# Remodelling a nanobody against a bacterial DUF1611 domain-containing protein

The target, a bacterial DUF1611 domain-containing protein: MTPRLRVVDSITELRPGLDAGCLAVSGSHGGISSAQYAWAARPLLAVFNDAGVGKDRAGLAALPFLQGHGIAACTVGHHSARIGEARSTLDEGVISHCNERALALGAAPGQACAALIERLMGGAG

The starting nanobody, numbered sequentially along its chain: QVQLVESGGGLVQAGGSLRLSCAASGRTSDIILMGWFRQAPGKERDIVAAIAWSSGETYYADSVKGRFTISRDNAKNTVYLQMNSLKPEDTAVYYCNAAYFPEGSPTFYPSWGQGTQVTVSS

Predicted starting complex, target first:
Amino acid sequence: MTPRLRVVDSITELRPGLDAGCLAVSGSHGGISSAQYAWAARPLLAVFNDAGVGKDRAGLAALPFLQGHGIAACTVGHHSARIGEARSTLDEGVISHCNERALALGAAPGQACAALIERLMGGAG
Amino acid sequence: QVQLVESGGGLVQAGGSLRLSCAASGRTSDIILMGWFRQAPGKERDIVAAIAWSSGETYYADSVKGRFTISRDNAKNTVYLQMNSLKPEDTAVYYCNAAYFPEGSPTFYPSWGQGTQVTVSS
Repeated sequence: MTPRLRVVDSITELRPGLDAGCLAVSGSHGGISSAQYAWAARPLLAVFNDAGVGKDRAGLAALPFLQGHGIAACTVGHHSARIGEARSTLDEGVISHCNERALALGAAPGQACAALIERLMGGAG
Repeated sequence: QVQLVESGGGLVQAGGSLRLSCAASGRTSDIILMGWFRQAPGKERDIVAAIAWSSGETYYADSVKGRFTISRDNAKNTVYLQMNSLKPEDTAVYYCNAAYFPEGSPTFYPSWGQGTQVTVSS
């Protein structure tokens, strides 16, 4: 079964009960409140912008948070994609950080986000 | 390398209160998230509450909202869980967790405490 792709400028656009198991590519910052919206939707994978990791690495907090909920999560580097623009995350984003569940799905730092998504959708190319 | 030491568990009657503490030591400057998980017998370890280390933003599982409060003392590298209005279903081993994210690392590393038993009798 091929997971559905959701390309959402804000993670708040995911639909709890409808988007379960999706690949969620977002323009959202990887903070705790963004992570809670992702958790509510139960995606297979959530992708965020690391926002330069921010002061005190606030842009990465979604990764351990979602790991604790059993959700795979990764970020794209802020130099590679525009915050708030999920199409930029998908088309231009380069993976910067991963939680353990994302690594298990084959996510890797330095990988194009589009390549990761294509592979998870069964290489539909 | 972050070590976590929990304290404050015990036996309490339903409706009672407990306060858990978790002191972090080692390379604590890289901590980005701390929290509490619990595991009842035969069940998976579930998140209870979390606090973002620098911002103080909190998360609570629905089952504990309004009854539990997570807080931190950054000077002591310590996180607390105040547990009020305890119910028998809160009975579990409670684990402190820290996620630390060293500069240049592509992922975080978890540290876990050894766990502290909380038992709520009816």

All structures and binding outcomes here were predicted by computation, and none was measured.

## Round 1: tyrosine 59 to isoleucine, glutamate 103 to tryptophan

This pair was computed to be strongly unfavorable against the starting design, which remained the baseline. Tyr59, in CDR2, had rested against the target's Gln36, Phe65 and His69 and hydrogen-bonded to that histidine, while Glu103, in CDR3, had no stable partner. The variant could not be placed reliably on the target, so either the lost tyrosine ring or the bulky tryptophan might have been responsible.

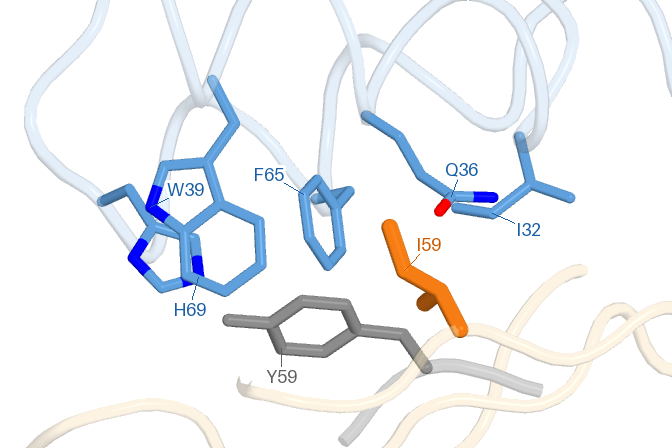
Tyrosine 59 (gray) to isoleucine (orange), with target Gln36, Phe65 and His69 in blue. Each close-up shows one of several predicted models, with close polar atoms joined by dashes; the text goes by what most predictions agree on, which may be fewer bonds.

## Round 2: isoleucine 32 to valine, glutamate 103 to proline

The modelled interaction got much stronger, and this design became the baseline. In CDR1, the smaller valine kept isoleucine's contacts with target Arg57 and Pro64 but lost Leu60. Binder Ser54 gained a hydrogen bond to the backbone of target Asp56. Proline, like the glutamate, made no lasting contact, so any contribution was probably indirect, perhaps by stiffening CDR3.

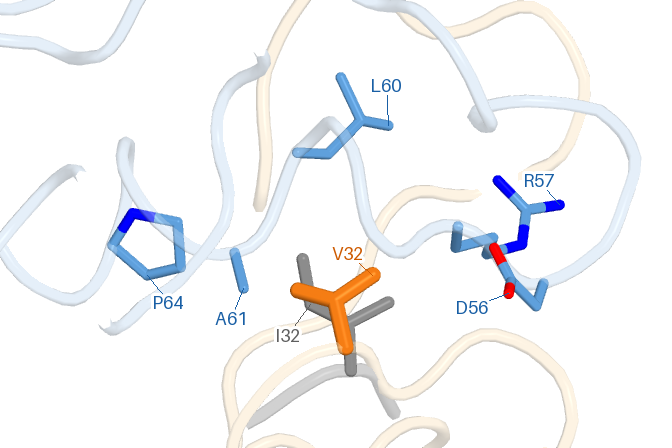
Isoleucine 32 to valine, with target Arg57, Leu60 and Pro64.

## Round 3: serine 54 to glycine, serine 105 to alanine

Together these were computed to be favorable, and both were carried forward. CDR2 gave up Ser54's bond to target Asp56, and CDR3 lost Ser105's faint contact with His97, along with Pro106's hold on target Cys98 and Pro109. In exchange, binder Val32 reached Leu60, and Thr107 engaged target Leu103 and the Glu100 backbone, suggesting that the loops had resettled.

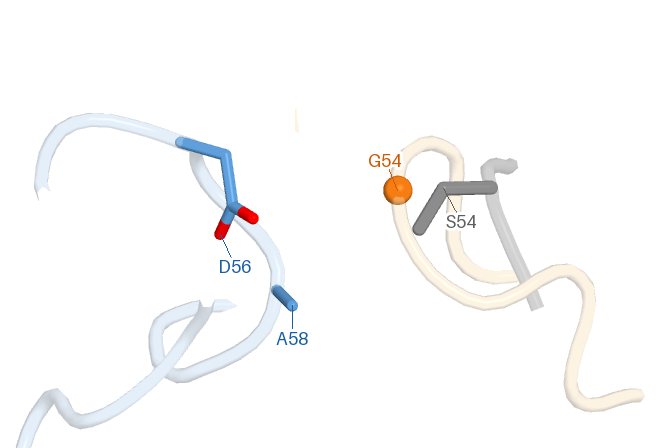
Serine 54 to glycine, with target Asp56 and Ala58.

## Round 4: tyrosine 59 to histidine, threonine 107 to valine

A much weaker modelled interaction left the baseline unchanged. Histidine kept the tyrosine's packing, by now against target Gln36, Trp39 and Phe65, and added a hydrogen bond to His69. Valine has threonine's shape without its hydroxyl, and it lost the bonds to the target backbone at Cys98 and Glu100. That seemed the likelier cost, although the pairing prevented a firm assignment.

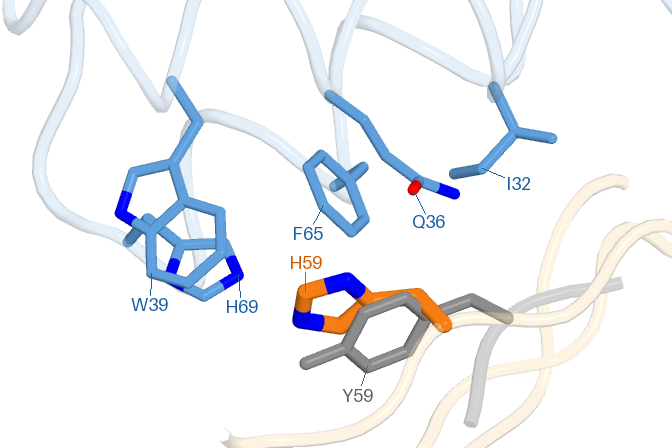
Tyrosine 59 to histidine, with target Gln36, Trp39, Phe65 and His69.

## Round 5: threonine 58 to alanine, phenylalanine 108 to tryptophan

The substitutions were computed to be highly unfavorable and were dropped. Thr58 in CDR2 had only grazed target Ile32 and Gln36, whereas Phe108 in CDR3 had nestled among Leu63, Pro64, Gln67 and Asn99. Tryptophan may have been too large for that site, but no dependable model of the complex emerged to show it.

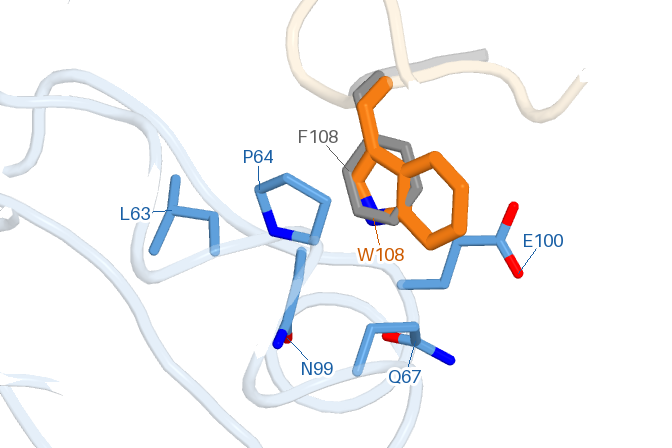
Phenylalanine 108 to tryptophan, with target Leu63, Pro64, Gln67 and Asn99.

## Round 6: glutamate 57 to aspartate, threonine 107 to arginine

Here the modelled interaction got weaker, so the baseline stood. Glu57 in CDR2 had hydrogen-bonded to target Ser33 and the Ile32 backbone, which aspartate, one carbon shorter, hardly reached. Arg107 formed a salt bridge with target Glu100 but gave up threonine's backbone bonds and its packing on Leu103. The new charge pair apparently did not cover those losses.

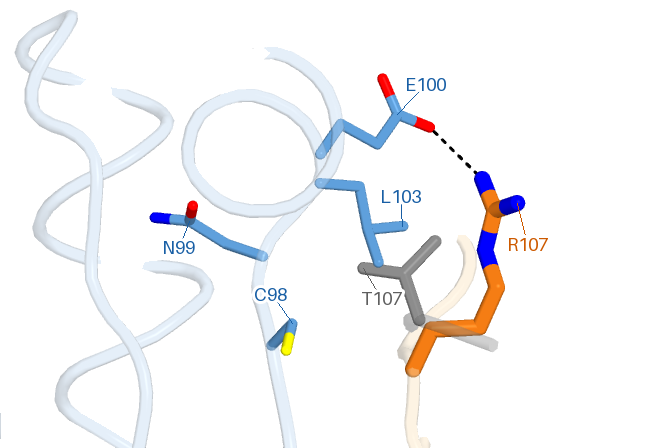
Threonine 107 to arginine, with target Cys98, Glu100 and Leu103.

## Round 7: serine 55 to aspartate, proline 110 to glutamine

With these substitutions the modelled interaction got stronger, giving a new baseline. Neither original residue had engaged the target consistently. Afterwards, Asp55 in CDR2 brushed target His29, and Gln110 in CDR3 brushed Gln67. Polar groups might suit these peripheral sites, but such marginal contacts did not explain the gain.

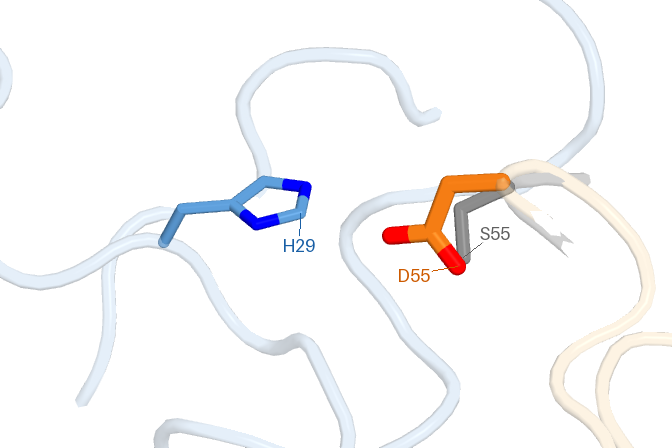
Serine 55 to aspartate, with target His29.

## Round 8: leucine 33 to isoleucine, proline 106 to glycine

The pair was computed to be roughly neutral and was not adopted. In CDR1, isoleucine kept leucine's packing on target Pro64 and Phe65 and added Ile32. In CDR3, glycine preserved the main-chain bond to target Cys98 but lost the contact with Pro109, and neighbouring Thr107 let go of Glu100 and Leu103. Gains and losses may have cancelled.

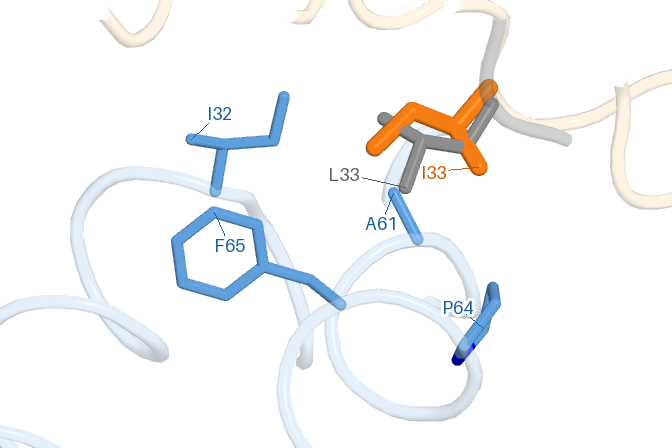
Leucine 33 to isoleucine, with target Ile32, Pro64 and Phe65.

## Round 9: aspartate 55 to valine, phenylalanine 108 to tyrosine

The modelled interaction became far weaker, and neither substitution was kept. Position 55 merely traded a glancing contact with target His29 for one with Asp56. Tyr108 retained target Pro64, Gln67 and Asn99 but lost Leu63, while binder Thr107 lost its bond to Glu100. The added hydroxyl may have displaced the ring from its hydrophobic seat.

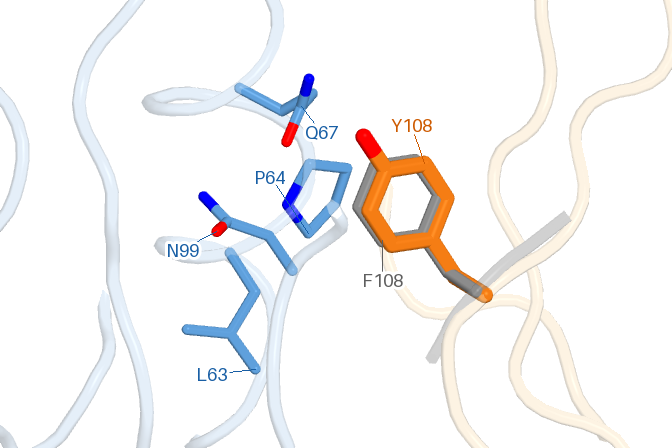
Phenylalanine 108 to tyrosine, with target Leu63, Pro64, Gln67 and Asn99.

## Round 10: phenylalanine 101 to tyrosine, phenylalanine 108 to valine

Changing both CDR3 phenylalanines was computed to be very unfavorable, and the baseline held. Tyr101 still lay against target Leu60 and His97 and gained a bond to the Cys98 backbone, but the small Val108 reached only Pro64. Both phenylalanines had touched target Leu63 and neither replacement did, which suggested that a hydrogen bond was a poor exchange for that nonpolar packing.

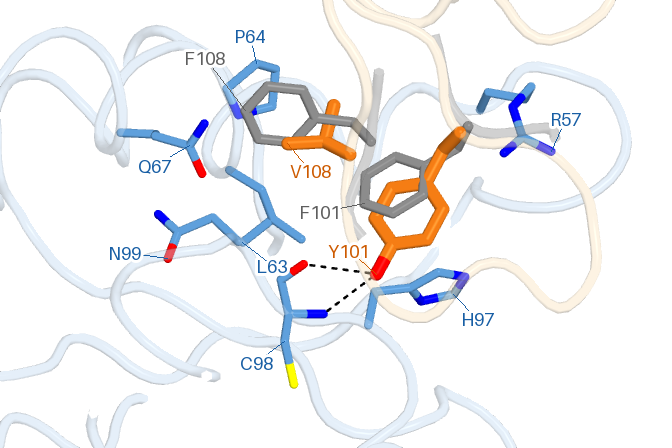
Phenylalanine 101 to tyrosine and phenylalanine 108 to valine, with target Leu63, Pro64, His97 and Cys98.

## Round 11: isoleucine 31 to valine, phenylalanine 108 to tyrosine

This variant was set aside because its modelled interaction got weaker. Shortening Ile31 in CDR1 removed a light touch on target Arg57. Tyr108 again lost Leu63, and Thr107 again lost its bond to target Glu100. The repeated pattern pointed to the tyrosine, while the milder penalty than in round 9 implied that the accompanying substitution mattered too.

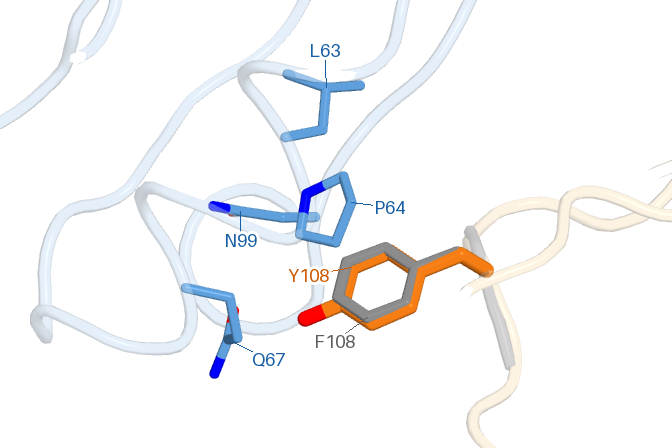
Phenylalanine 108 to tyrosine, beside target Leu63, Pro64, Gln67 and Asn99.

## Round 12: tyrosine 59 to glutamate, phenylalanine 101 to leucine

Replacing these two rings was computed to be unfavorable, so both stayed. Glu59 hydrogen-bonded to target Gln36 and lay against Ile32 and Phe65, but lost Trp39. Leu101 abandoned target Leu60, Leu63 and His97, making only a backbone hydrogen bond to Arg57. The binder's Glu57 also lost its bonds to the target backbone, and extra packing around Phe65 apparently could not compensate.

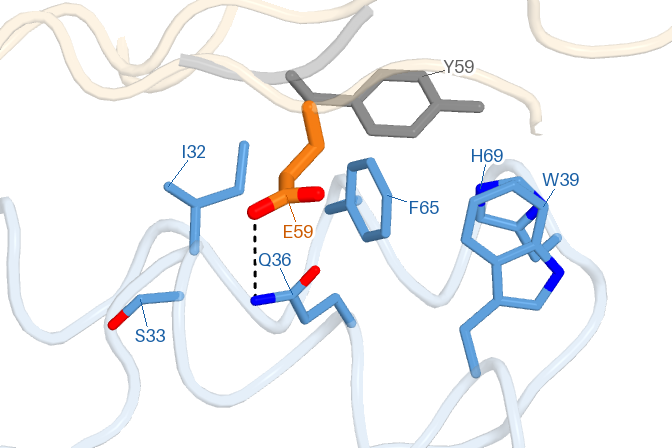
Tyrosine 59 to glutamate, with target Ile32, Gln36, Trp39 and Phe65.

## Round 13: aspartate 30 to leucine, tyrosine 59 to proline

The modelled interaction weakened sharply, and the baseline was retained. Uncharged leucine could not keep the salt bridge between Asp30 in CDR1 and target Arg57. Pro59 exchanged target Trp39 for Ile32, and binder Glu57 again lost its hydrogen bonds, perhaps because the tyrosine had helped position CDR2. Either substitution could have been costly.

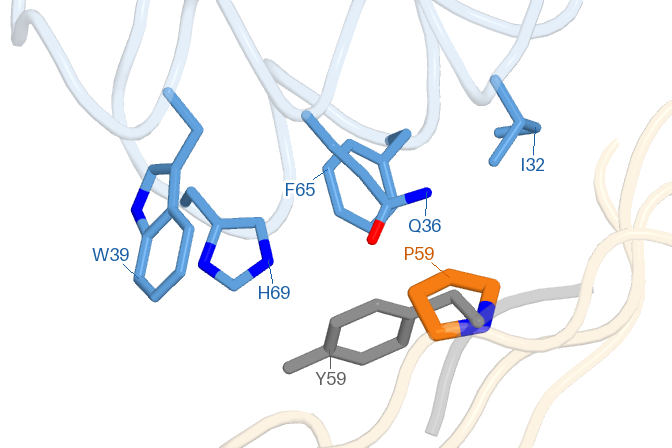
Tyrosine 59 to proline, with target Ile32, Gln36, Trp39 and Phe65.

## Round 14: glycine 54 to glutamine, phenylalanine 101 to glutamate

Computed to be strongly unfavorable, this pair was discarded. Gln54, like the glycine, only skimmed target Asp56. Glu101 hydrogen-bonded to target His97 but lost the ring's packing, and binder Phe108 slipped away from Gln67 and Asn99. A carboxylate was probably a poor match for the nonpolar surface of target Leu60 and Leu63.

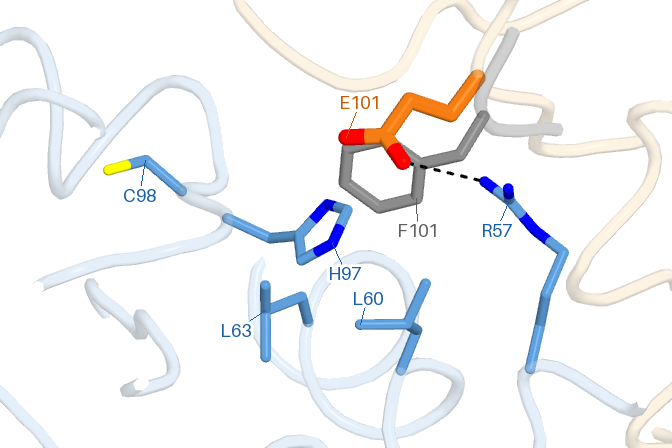
Phenylalanine 101 to glutamate, with target Leu60, Leu63 and His97.

## Round 15: glutamate 57 to lysine, phenylalanine 108 to isoleucine

The result was a far weaker modelled interaction and no change of baseline. Lysine, whose charged amine cannot accept hydrogen bonds, lost glutamate's bonds to the backbone of target Ile32 and Ser33. Ile108 kept target Pro64, Gln67 and Asn99 but missed Leu63, suggesting that this site called for phenylalanine's reach as well as its hydrophobicity.

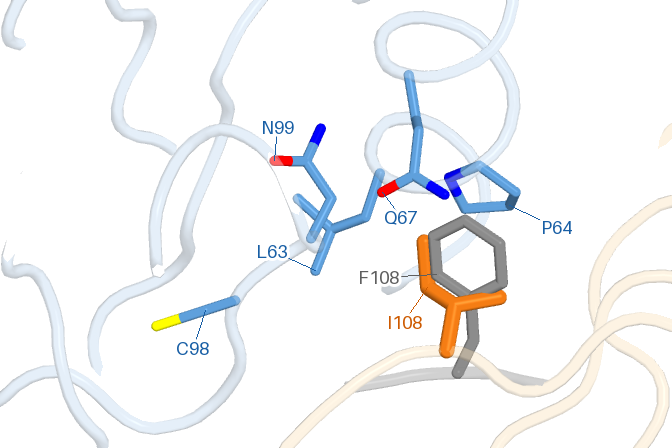
Phenylalanine 108 to isoleucine, with target Leu63, Pro64, Gln67 and Asn99.

## Round 16: valine 32 to glutamine, glutamate 57 to glutamine

The two glutamines were computed to be unfavorable and were not carried forward. Gln57 preserved the backbone bonds to target Ile32 and Ser33, as an amide can, although it no longer packed on Ser33. The binder's Gln32 kept Leu60 but lost target Arg57 and Pro64. The cost could have come from that lost packing or from removing the charge at position 57.

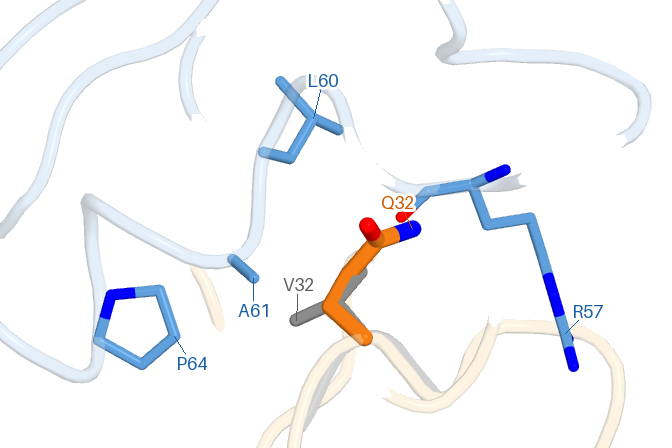
Valine 32 to glutamine, with target Arg57, Leu60 and Pro64.

## The resulting design and what the predictions favored

The best design was the baseline from round 7, whose modelled interaction was much stronger than the starting nanobody's and whose interface was predicted with confidence. It carried Val32 and Pro103 from round 2, Gly54 and Ala105 from round 3, and Asp55 and Gln110 from round 7.

Its sequence: QVQLVESGGGLVQAGGSLRLSCAASGRTSDIVLMGWFRQAPGKERDIVAAIAWGDGETYYADSVKGRFTISRDNAKNTVYLQMNSLKPEDTAVYYCNAAYFPPGAPTFYQSWGQGTQVTVSS

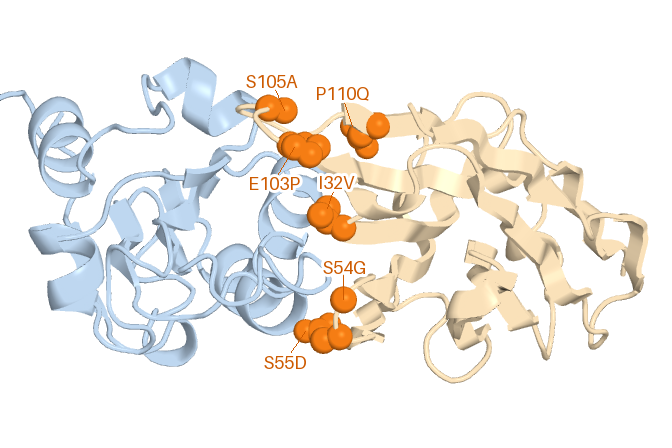
The final complex, with the target in pale blue, the binder in pale orange and the substituted side chains as orange spheres.

Because substitutions always came in pairs, the preferences at single positions are inferences. The predictions favored a hydrophobic core, with binder Phe101 and Phe108 together covering target Leu60, Leu63 and Pro64, and aliphatic residues at binder positions 32 and 33 alongside. Around that core they favored Tyr59 against target Gln36, Trp39 and Phe65, and Asp30 paired with target Arg57. They also favored groups that held the target's backbone: an acceptor of glutamate's length at binder position 57, the main chain at 106 and threonine's hydroxyl at 107.

The computed gains came from modest trimming and from changes at the edges of the interface. The predictions argued against resizing the two phenylalanines or making them polar, against replacing Tyr59, and against giving up those backbone hydrogen bonds, even in return for a new salt bridge.